The binder covered a surface of β-strands and adjoining loops on a YbgC/FadM family acyl-CoA thioesterase from Bacillales, where hydrophobic side chains lay among charged and polar ones.

The target sequence was: MGSGSVNLEIVVRSTEIDVNGHVNNAKYLEYLEWGREEWYERSGLAYETFLAMGIQTVTVNININYRKECRQGDRLLITTEAERAGSTSYVLKQVIVNQAGERCGDALVTCVAMDAQARTSRPLPEELRRHFPEQS

The starting binder, a 119-residue nanobody numbered sequentially along its chain, was: QVQLVESGGGLVQPGGSLRLSCAASGSVSIIYLMGWYRQAPGEQRESVASMVGGMEPTYADSVKGRFTISRDNAKNTVALQMNSLKPEDTAVYYCHAIADEGNTDKHYWGQGTQVTVSS

Predicted structure:
């Protein structure tokens, strides 16, 4: 289970649709955020876990590709997997796929571990690092 | 690189049943869709059933209520239970998968297995 993707399945709701009947581009970022929340939870890194370690994770970059429009009633699979880790940063790879198997979007999301009190970056905790593949 | 291995085809009388199975093997990180296509002689290949993740399956109208697709995502296997078979269901059935490889969709196809429904 350690290197597999973590999945979140959602249904696109009417409140997520712009006047043209399609999911707004900003909403894709919210879907990705929900997917990352699921990834943290399944990885044993819920908010309380980071809080207890004095660590805050901060998203510093999202590189997203918009591939296909999503519409009300679409069912979306959001996948999240650990892509790579540096000393104080890590990258999560995310994909959004609809019920027909069509890729709607994909992203590389770069995050940094921060010491919550000092407000400076810090080395990734082992609890986080262990989920990432070793360099080959 | 994914390889799909199918089994379960054969000859059956109208009204009979068959179960097709397919397993994905190889270096696979994410297979998000598995399903089945079929192609009868002289016809275009058509989608029969598919599943994305653990979502509700999608079926062709011609097979709804008679065919049931199921998927074991942990083992990367998919099965198609075909009941109440008709001569019109005669075709080569292909396992199909879509995986994320290099941030693109990669489609994989099995070799095909013959299903023949005749008296």
């Amino acid at each position: 289970m350690g290197s597999g993707s973590v999945n979140l399945e959602i249904v696109v709701r009417s409140t997520e649709i712009d006047v043209n009947g399609h999911v707004n581009n900003a909403k894709y970022l919210e879907y990705l955020e929900w997917g990352r929340e699921e990834w943290y939870e399944r990885s044993g890194l819920a908010y309380e876990t980071f809080l207890a370690m004095g660590i805050q994770t901060v998203t510093v970059n999202i590189n997203i590709n918009y591939r296909k429009e999503c519409r009300q009633g679409d069912r979306l699979l959001i996948t999240t997997e650990a892509e790579r880790a540096g000393s104080t940063s890590y990258v999560l790879k995310q994909v959004i796929v609809n019920q027909a198997g069509e890729r709607c979007g994909d992203a590389l999301v770069t995050c940094v571990a921060m010491d919550a009190q000092a407000r400076t970056s810090r080395p990734l905790p082992e609890e986080l690092r262990r989920h990432f593949p070793e360099q080959s | 690189q994914v390889q799909l291995v199918e089994s379960g085809g054969g000859l059956v009388q109208p009204g009979g049943s068959l179960r097709l199975s397919c397993a994905a093997s190889g270096s696979v990180s994410i297979i998000y869709l598995m399903g089945w296509y079929r192609q009868a002689p002289g016809e275009q290949r058509e989608s029969v059933a598919s599943m994305v993740g653990g979502m509700e399956p999608t079926y062709a109208d011609s097979v709804k209520g008679r065919f049931t697709i199921s998927r074991d995502n942990a083992k990367n296997t998919v099965a198609l239970q075909m009941n109440s078979l008709k001569p019109e269901d005669t075709a080569v059935y292909y396992c199909h998968a879509i995986a994320d490889e290099g941030n693109t969709d990669k489609h994989y196809w099995g070799q095909g297995t013959q299903v023949t429904v005749s008296s």

All structures and effects on binding were computed, and none was tested experimentally. Each mutant was built on, and compared with, the best design so far, termed the template.

Y32F/G53S sharply reduced predicted target engagement. In the template, Tyr32 of CDR1 rested against target Val97 and Gly101, while Gly53 of CDR2 grazed target Glu9 and Leu77. The mutant could not be placed reliably, and the effects of losing a hydroxyl and adding a side chain were inseparable.

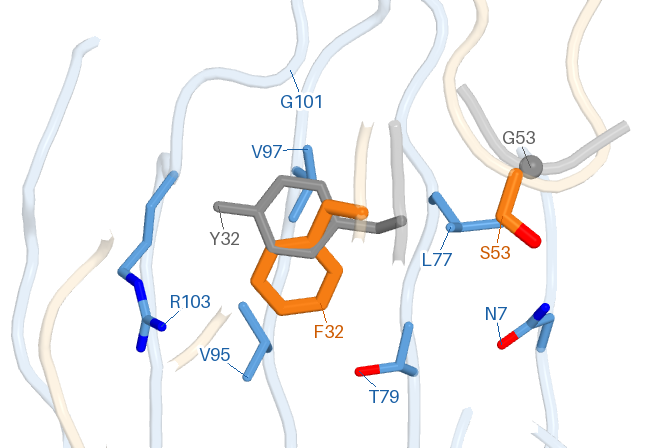
Y32F/G53S near target Leu77, Val97 and Gly101, with old side chains in gray, new ones in orange and target residues in blue. These views use one predicted model apiece and draw its polar contacts as dashes; the text follows the consensus of the predictions, so the two can differ.

The Y32V/M55Y pair was predicted to underperform the template by a wide margin. It shrank the side chain over target Val97 and put a rigid ring where binder Met55 had fitted among target Glu9, Arg75, Leu76, Leu77 and Gln99. Either change of shape might explain why no dependable binding mode emerged.

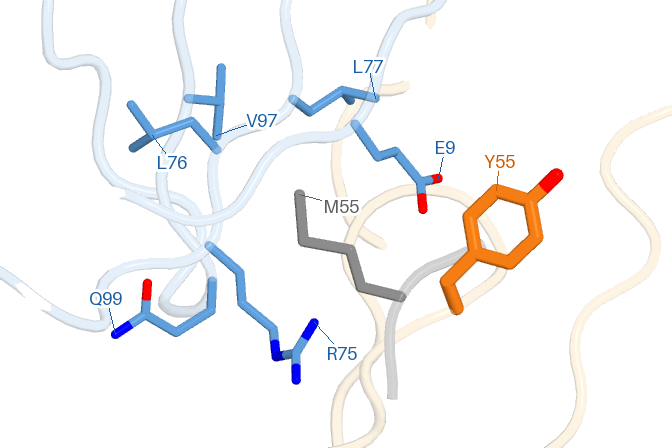
M55Y, laid onto the template's pose, beside target Glu9, Arg75, Leu77 and Gln99.

The Y32K/G54I mutant was expected to bind much worse. It introduced a charge beside hydrophobic target Val97 and a branched hydrocarbon at binder Gly54, whose backbone had hydrogen-bonded to target Glu9. Its position on the target was uncertain, so neither swap could be singled out.

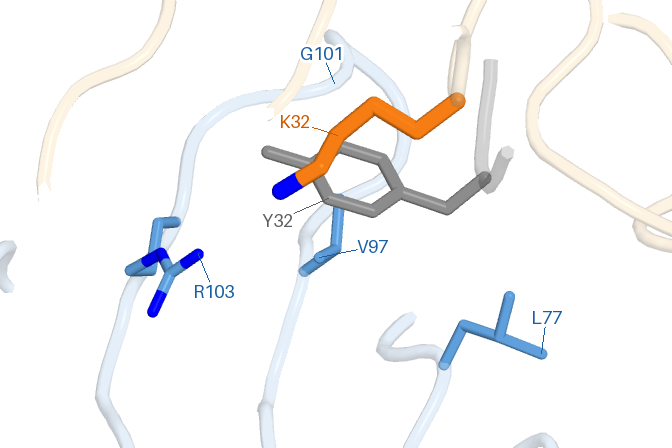
Y32K beside target Leu77, Val97, Gly101 and Arg103.

Set against the template, I30N/G54T showed superior predicted binding. Binder Asn30 only brushed target Ser5 and Glu81, against which isoleucine had packed. Binder Thr54 kept the backbone hydrogen bond to target Glu9 and added one through its hydroxyl, a plausible though unisolated source of the gain. Both swaps entered the template.

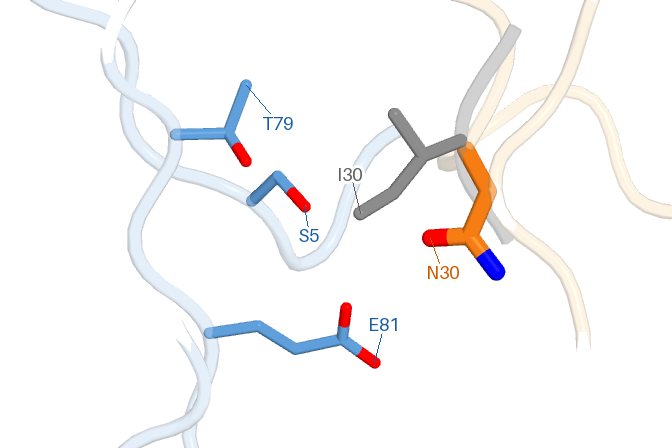
I30N beside target Ser5, Thr79 and Glu81.

For predicted binding, M55Q/N103R was neutral. Binder Gln55 touched target Arg75 and hydrogen-bonded to its backbone but gave up methionine's other contacts. In CDR3, Asn103 had bonded to target Arg103 and Asp106, whereas the longer arginine formed a salt bridge with target Asp106 and reached Asn63, Arg67, Ala107 and Leu108. A loss and a gain may have cancelled, and neither swap was kept.

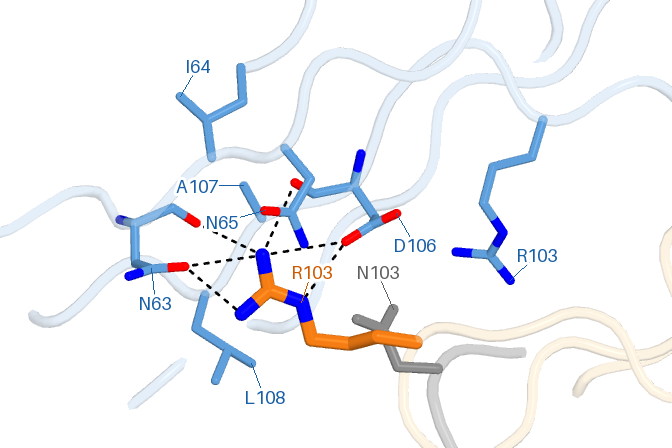
N103R among target Asn63, Asp106, Ala107 and Leu108.

V52S/T54H brought a large loss in computed affinity. Binder Val52 had lain against target Leu77, and Thr54 had bonded to target Glu9. Serine offered less hydrophobic surface and histidine a different hydrogen-bonding geometry, but no trustworthy complex was obtained to support either explanation.

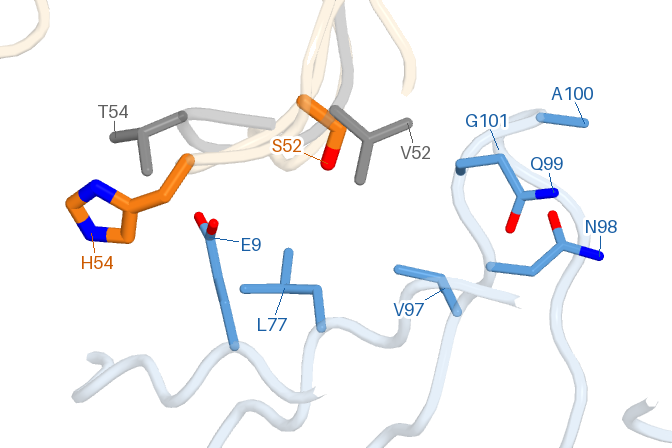
V52S/T54H, laid onto the template's pose, near target Glu9, Leu77 and Gln99.

With M55F/D100Q, modelled engagement fell steeply. Binder Asp100 had formed salt bridges with target Lys93 and Arg103, which neutral glutamine could not reproduce, and phenylalanine lacked methionine's flexibility for fitting around target Leu77. Both may have mattered, although the new contacts could not be established.

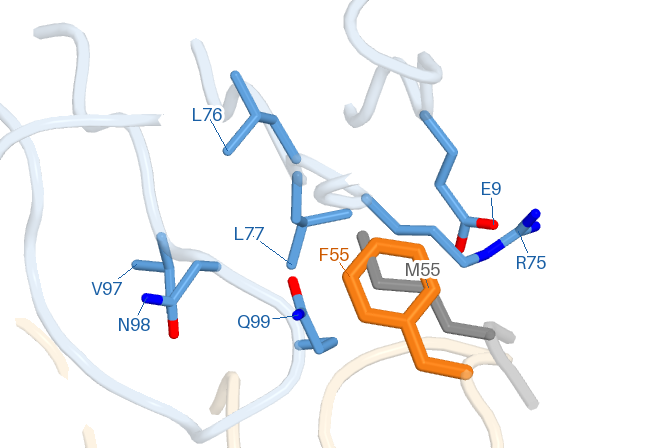
M55F beside target Glu9, Arg75, Leu77 and Gln99.

S29G/D105G fell far short of the template in the predictions. Binder position 29 lost only a glancing contact with target Ser5, but removing binder Asp105 abolished a salt bridge to target Arg103. Binder Asn103 also let go of target Asp106, suggesting that the aspartate helped hold CDR3 in place.

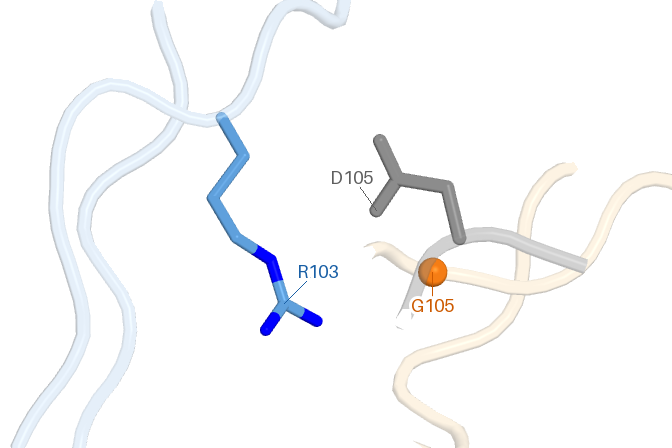
D105G beside target Arg103.

The S29Y/L33I mutant was predicted to bind far worse. Binder Ser29 had merely skimmed target Ser5, as Leu33 had target Ala100 and Gly101. Such light contacts did not explain the failure to find a convincing bound arrangement.

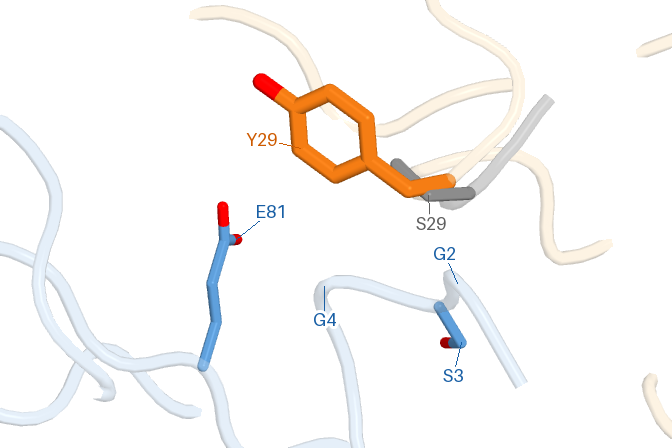
S29Y near target Gly2, Ser3, Gly4 and Glu81.

Compared with the template, N30I/D105E was markedly inferior in modelled binding, and its placement was unreliable. Isoleucine had been accommodated beside target Ser5 and Glu81 in the starting binder, so suspicion fell on binder Glu105. It preserved the charge, but its extra methylene may have misaligned the salt bridge to target Arg103.

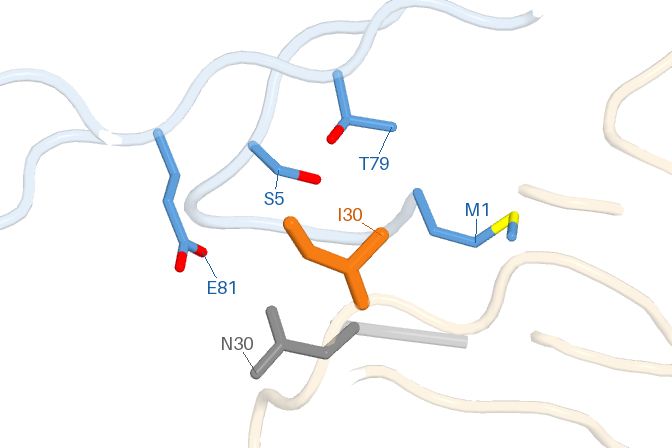
N30I near target Ser5, Thr79 and Glu81.

N103R alone was beneficial for predicted binding. Where asparagine had reached only target Arg103 and Asp106, the binder's arginine paired with the Asp106 charge, hydrogen-bonded to target Asn63 and the backbones of Asn63 and Asp106, and lay along target Ala107 and Leu108. Its own backbone bonded to target Arg67. The swap joined the template, and the contrast with M55Q/N103R implied that losing Met55 had offset its benefit.

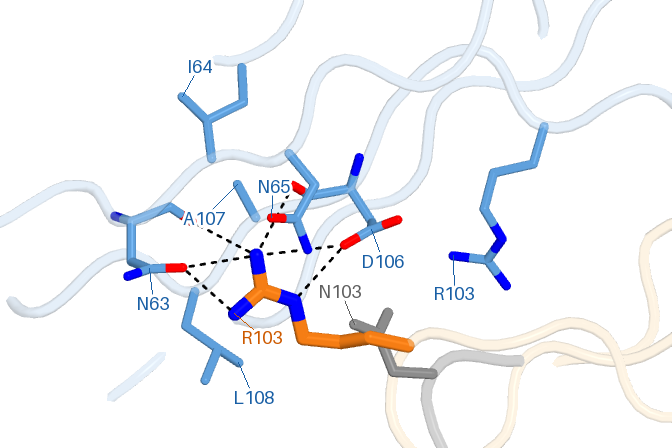
N103R with target Asn63, Asp106, Ala107 and Leu108.

E101D/T104E produced a large drop in predicted affinity. Binder position 101 made no persistent target contact in either form, whereas Glu104 lost the backbone hydrogen bond that Thr104 had made to target Arg103. The binder's neighbouring Arg103 also lost its bonds to the backbones of target Asn63 and Asp106, consistent with a displaced loop.

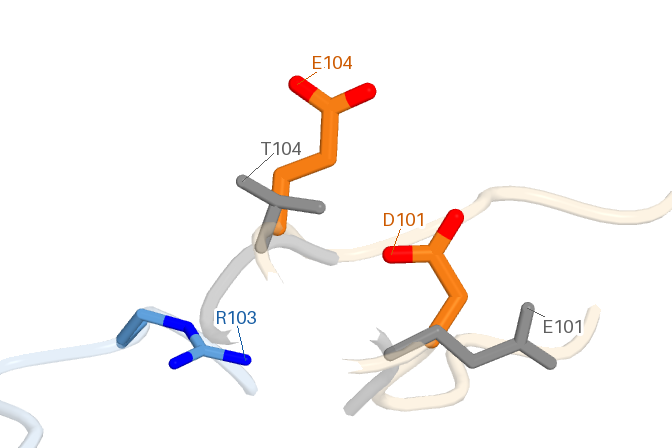
E101D/T104E with target Arg103.

S29N/L33I greatly weakened computed engagement and left no well-defined complex. The original residues had touched the target only lightly, near its N-terminus and at Ala100 and Gly101. Because S29Y/L33I fared similarly, β-branching at binder position 33 may have disturbed the local structure, though L33I was never examined alone.

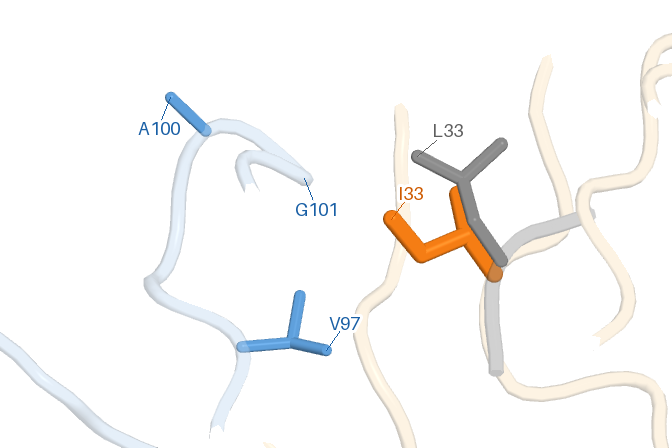
L33I near target Val97, Ala100 and Gly101.

E101D/G102S was predicted to outperform the template and was carried forward. Local contacts did not explain this: binder position 101 remained free of the target, and Ser102, like glycine, only grazed target Lys93. Binder Asn30, however, now packed against target Ser5 and Thr79 and hydrogen-bonded to Thr79, perhaps because an altered CDR3 reseated the binder.

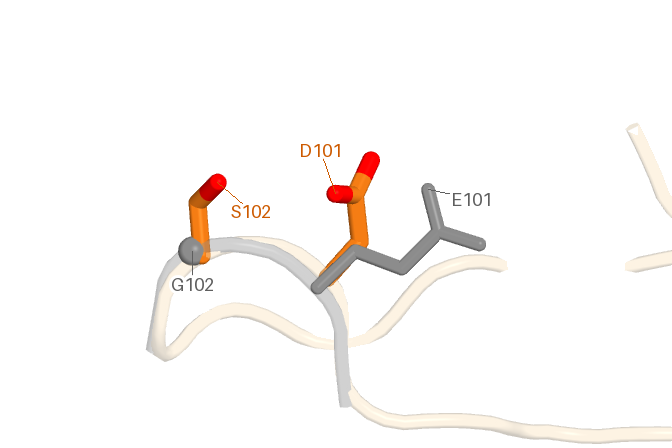
E101D/G102S, with no target residue close enough to be drawn.

The N30L/D105F mutant was expected to bind much more weakly. Binder Leu30 still touched target Ser5 and Thr79 but lost asparagine's hydrogen bonds to Thr79 and Glu81. Binder Phe105 lay against target Val97 and Arg103, yet the salt bridges from both Asp105 and Asp100 to that arginine disappeared. Hydrophobic contact apparently could not replace these polar pairings.

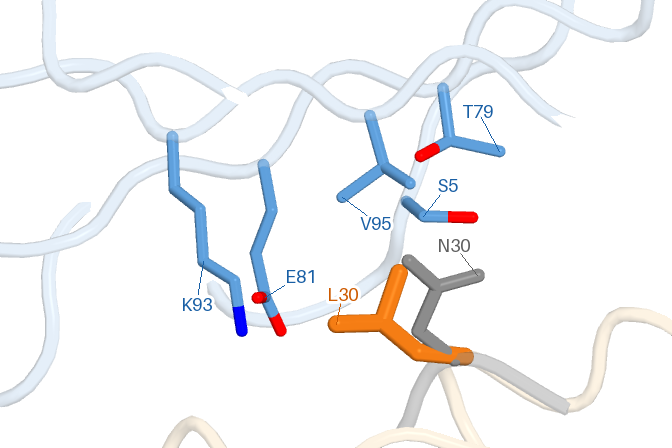
N30L beside target Ser5, Thr79 and Glu81.

Judged against the template, G53Y gave inferior predicted binding. The ring packed against target Asn7, Glu9 and Leu77, where glycine had made little contact, but binder Asn30 lost its packing with target Ser5 and its hydrogen bond to Glu81. The added bulk in CDR2 may have shifted CDR1.

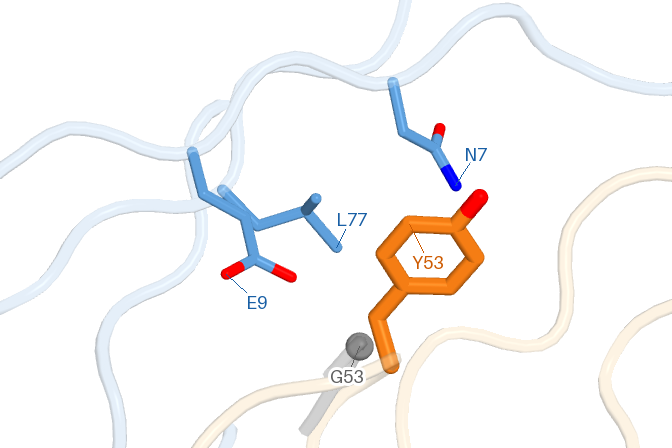
G53Y beside target Asn7, Glu9 and Leu77.

N30Y was neutral for modelled binding and was not retained. The tyrosine gave up asparagine's side-chain hydrogen bonds but spread over target Ser5, Asn7, Leu77 and Thr79 and bonded to Glu81 through its own backbone. Binder Ser29 also gained a hydrogen bond to target Lys93, so the exchange seemed roughly even.

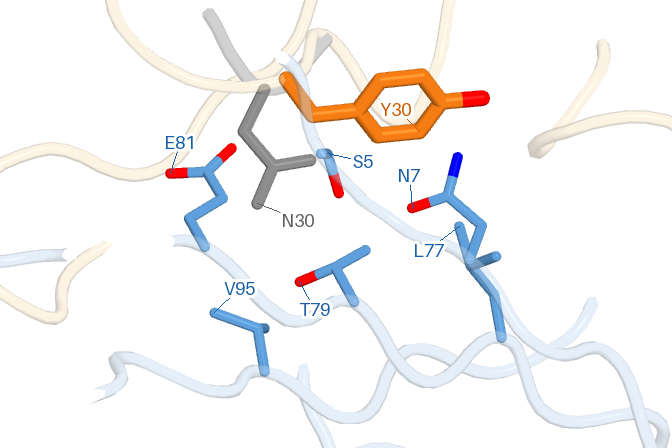
N30Y among target Ser5, Asn7, Leu77, Thr79 and Glu81.

N30D/T54R incurred a loss in computed affinity. Binder Asp30 forfeited asparagine's contacts and placed a negative charge near target Glu81. Binder Arg54, despite its complementary charge, kept only the backbone bond to target Glu9. Repulsion and the missing hydroxyl may both have contributed.

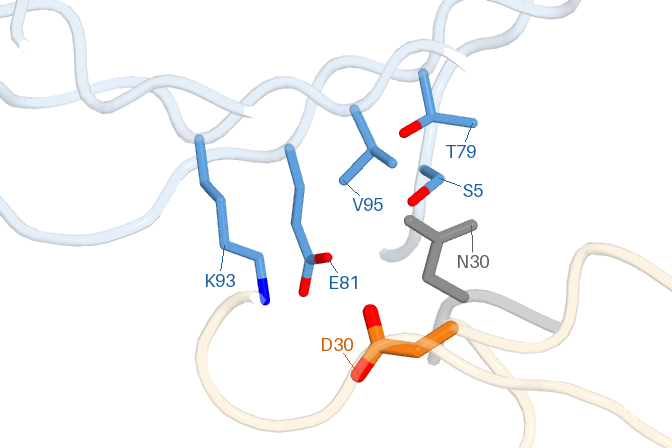
N30D near target Ser5, Thr79 and Glu81.

The best design overall carried I30N/G54T/E101D/G102S/N103R. Its interface was modelled with confidence, and its predicted binding was far better than that of the starting nanobody.

Its sequence was: QVQLVESGGGLVQPGGSLRLSCAASGSVSNIYLMGWYRQAPGEQRESVASMVGTMEPTYADSVKGRFTISRDNAKNTVALQMNSLKPEDTAVYYCHAIADDSRTDKHYWGQGTQVTVSS

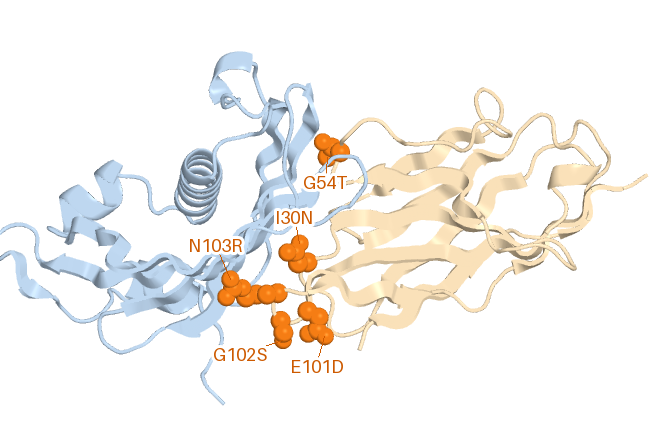
The final complex, with the target in pale blue, the binder in pale orange and the side chains of I30N/G54T/E101D/G102S/N103R as orange spheres.

Taken together, the predictions favored a charged CDR3, with arginine at binder position 103 to reach target Asp106 and Asn63, Asp100 to pair with target Lys93 and Arg103, and Thr104 and Asp105 to hold that same target arginine. In CDR2 they favored hydrophobic Val52 and flexible Met55 over target Leu77, glycine at 53, and a small hydrogen-bond donor, Thr54, facing target Glu9. In CDR1, Tyr32 covered target Val97, and position 30 accepted asparagine or tyrosine beside target Thr79 and Glu81.

The predictions argued against bulk at binder position 53 and glutamine at 55. More tentatively, because these swaps came in pairs, they disfavored an acid at 30 or 104, large side chains at 54, aromatic rings at 55, and replacement of Tyr32, Leu33, Asp100 or Asp105, even by a close chemical relative.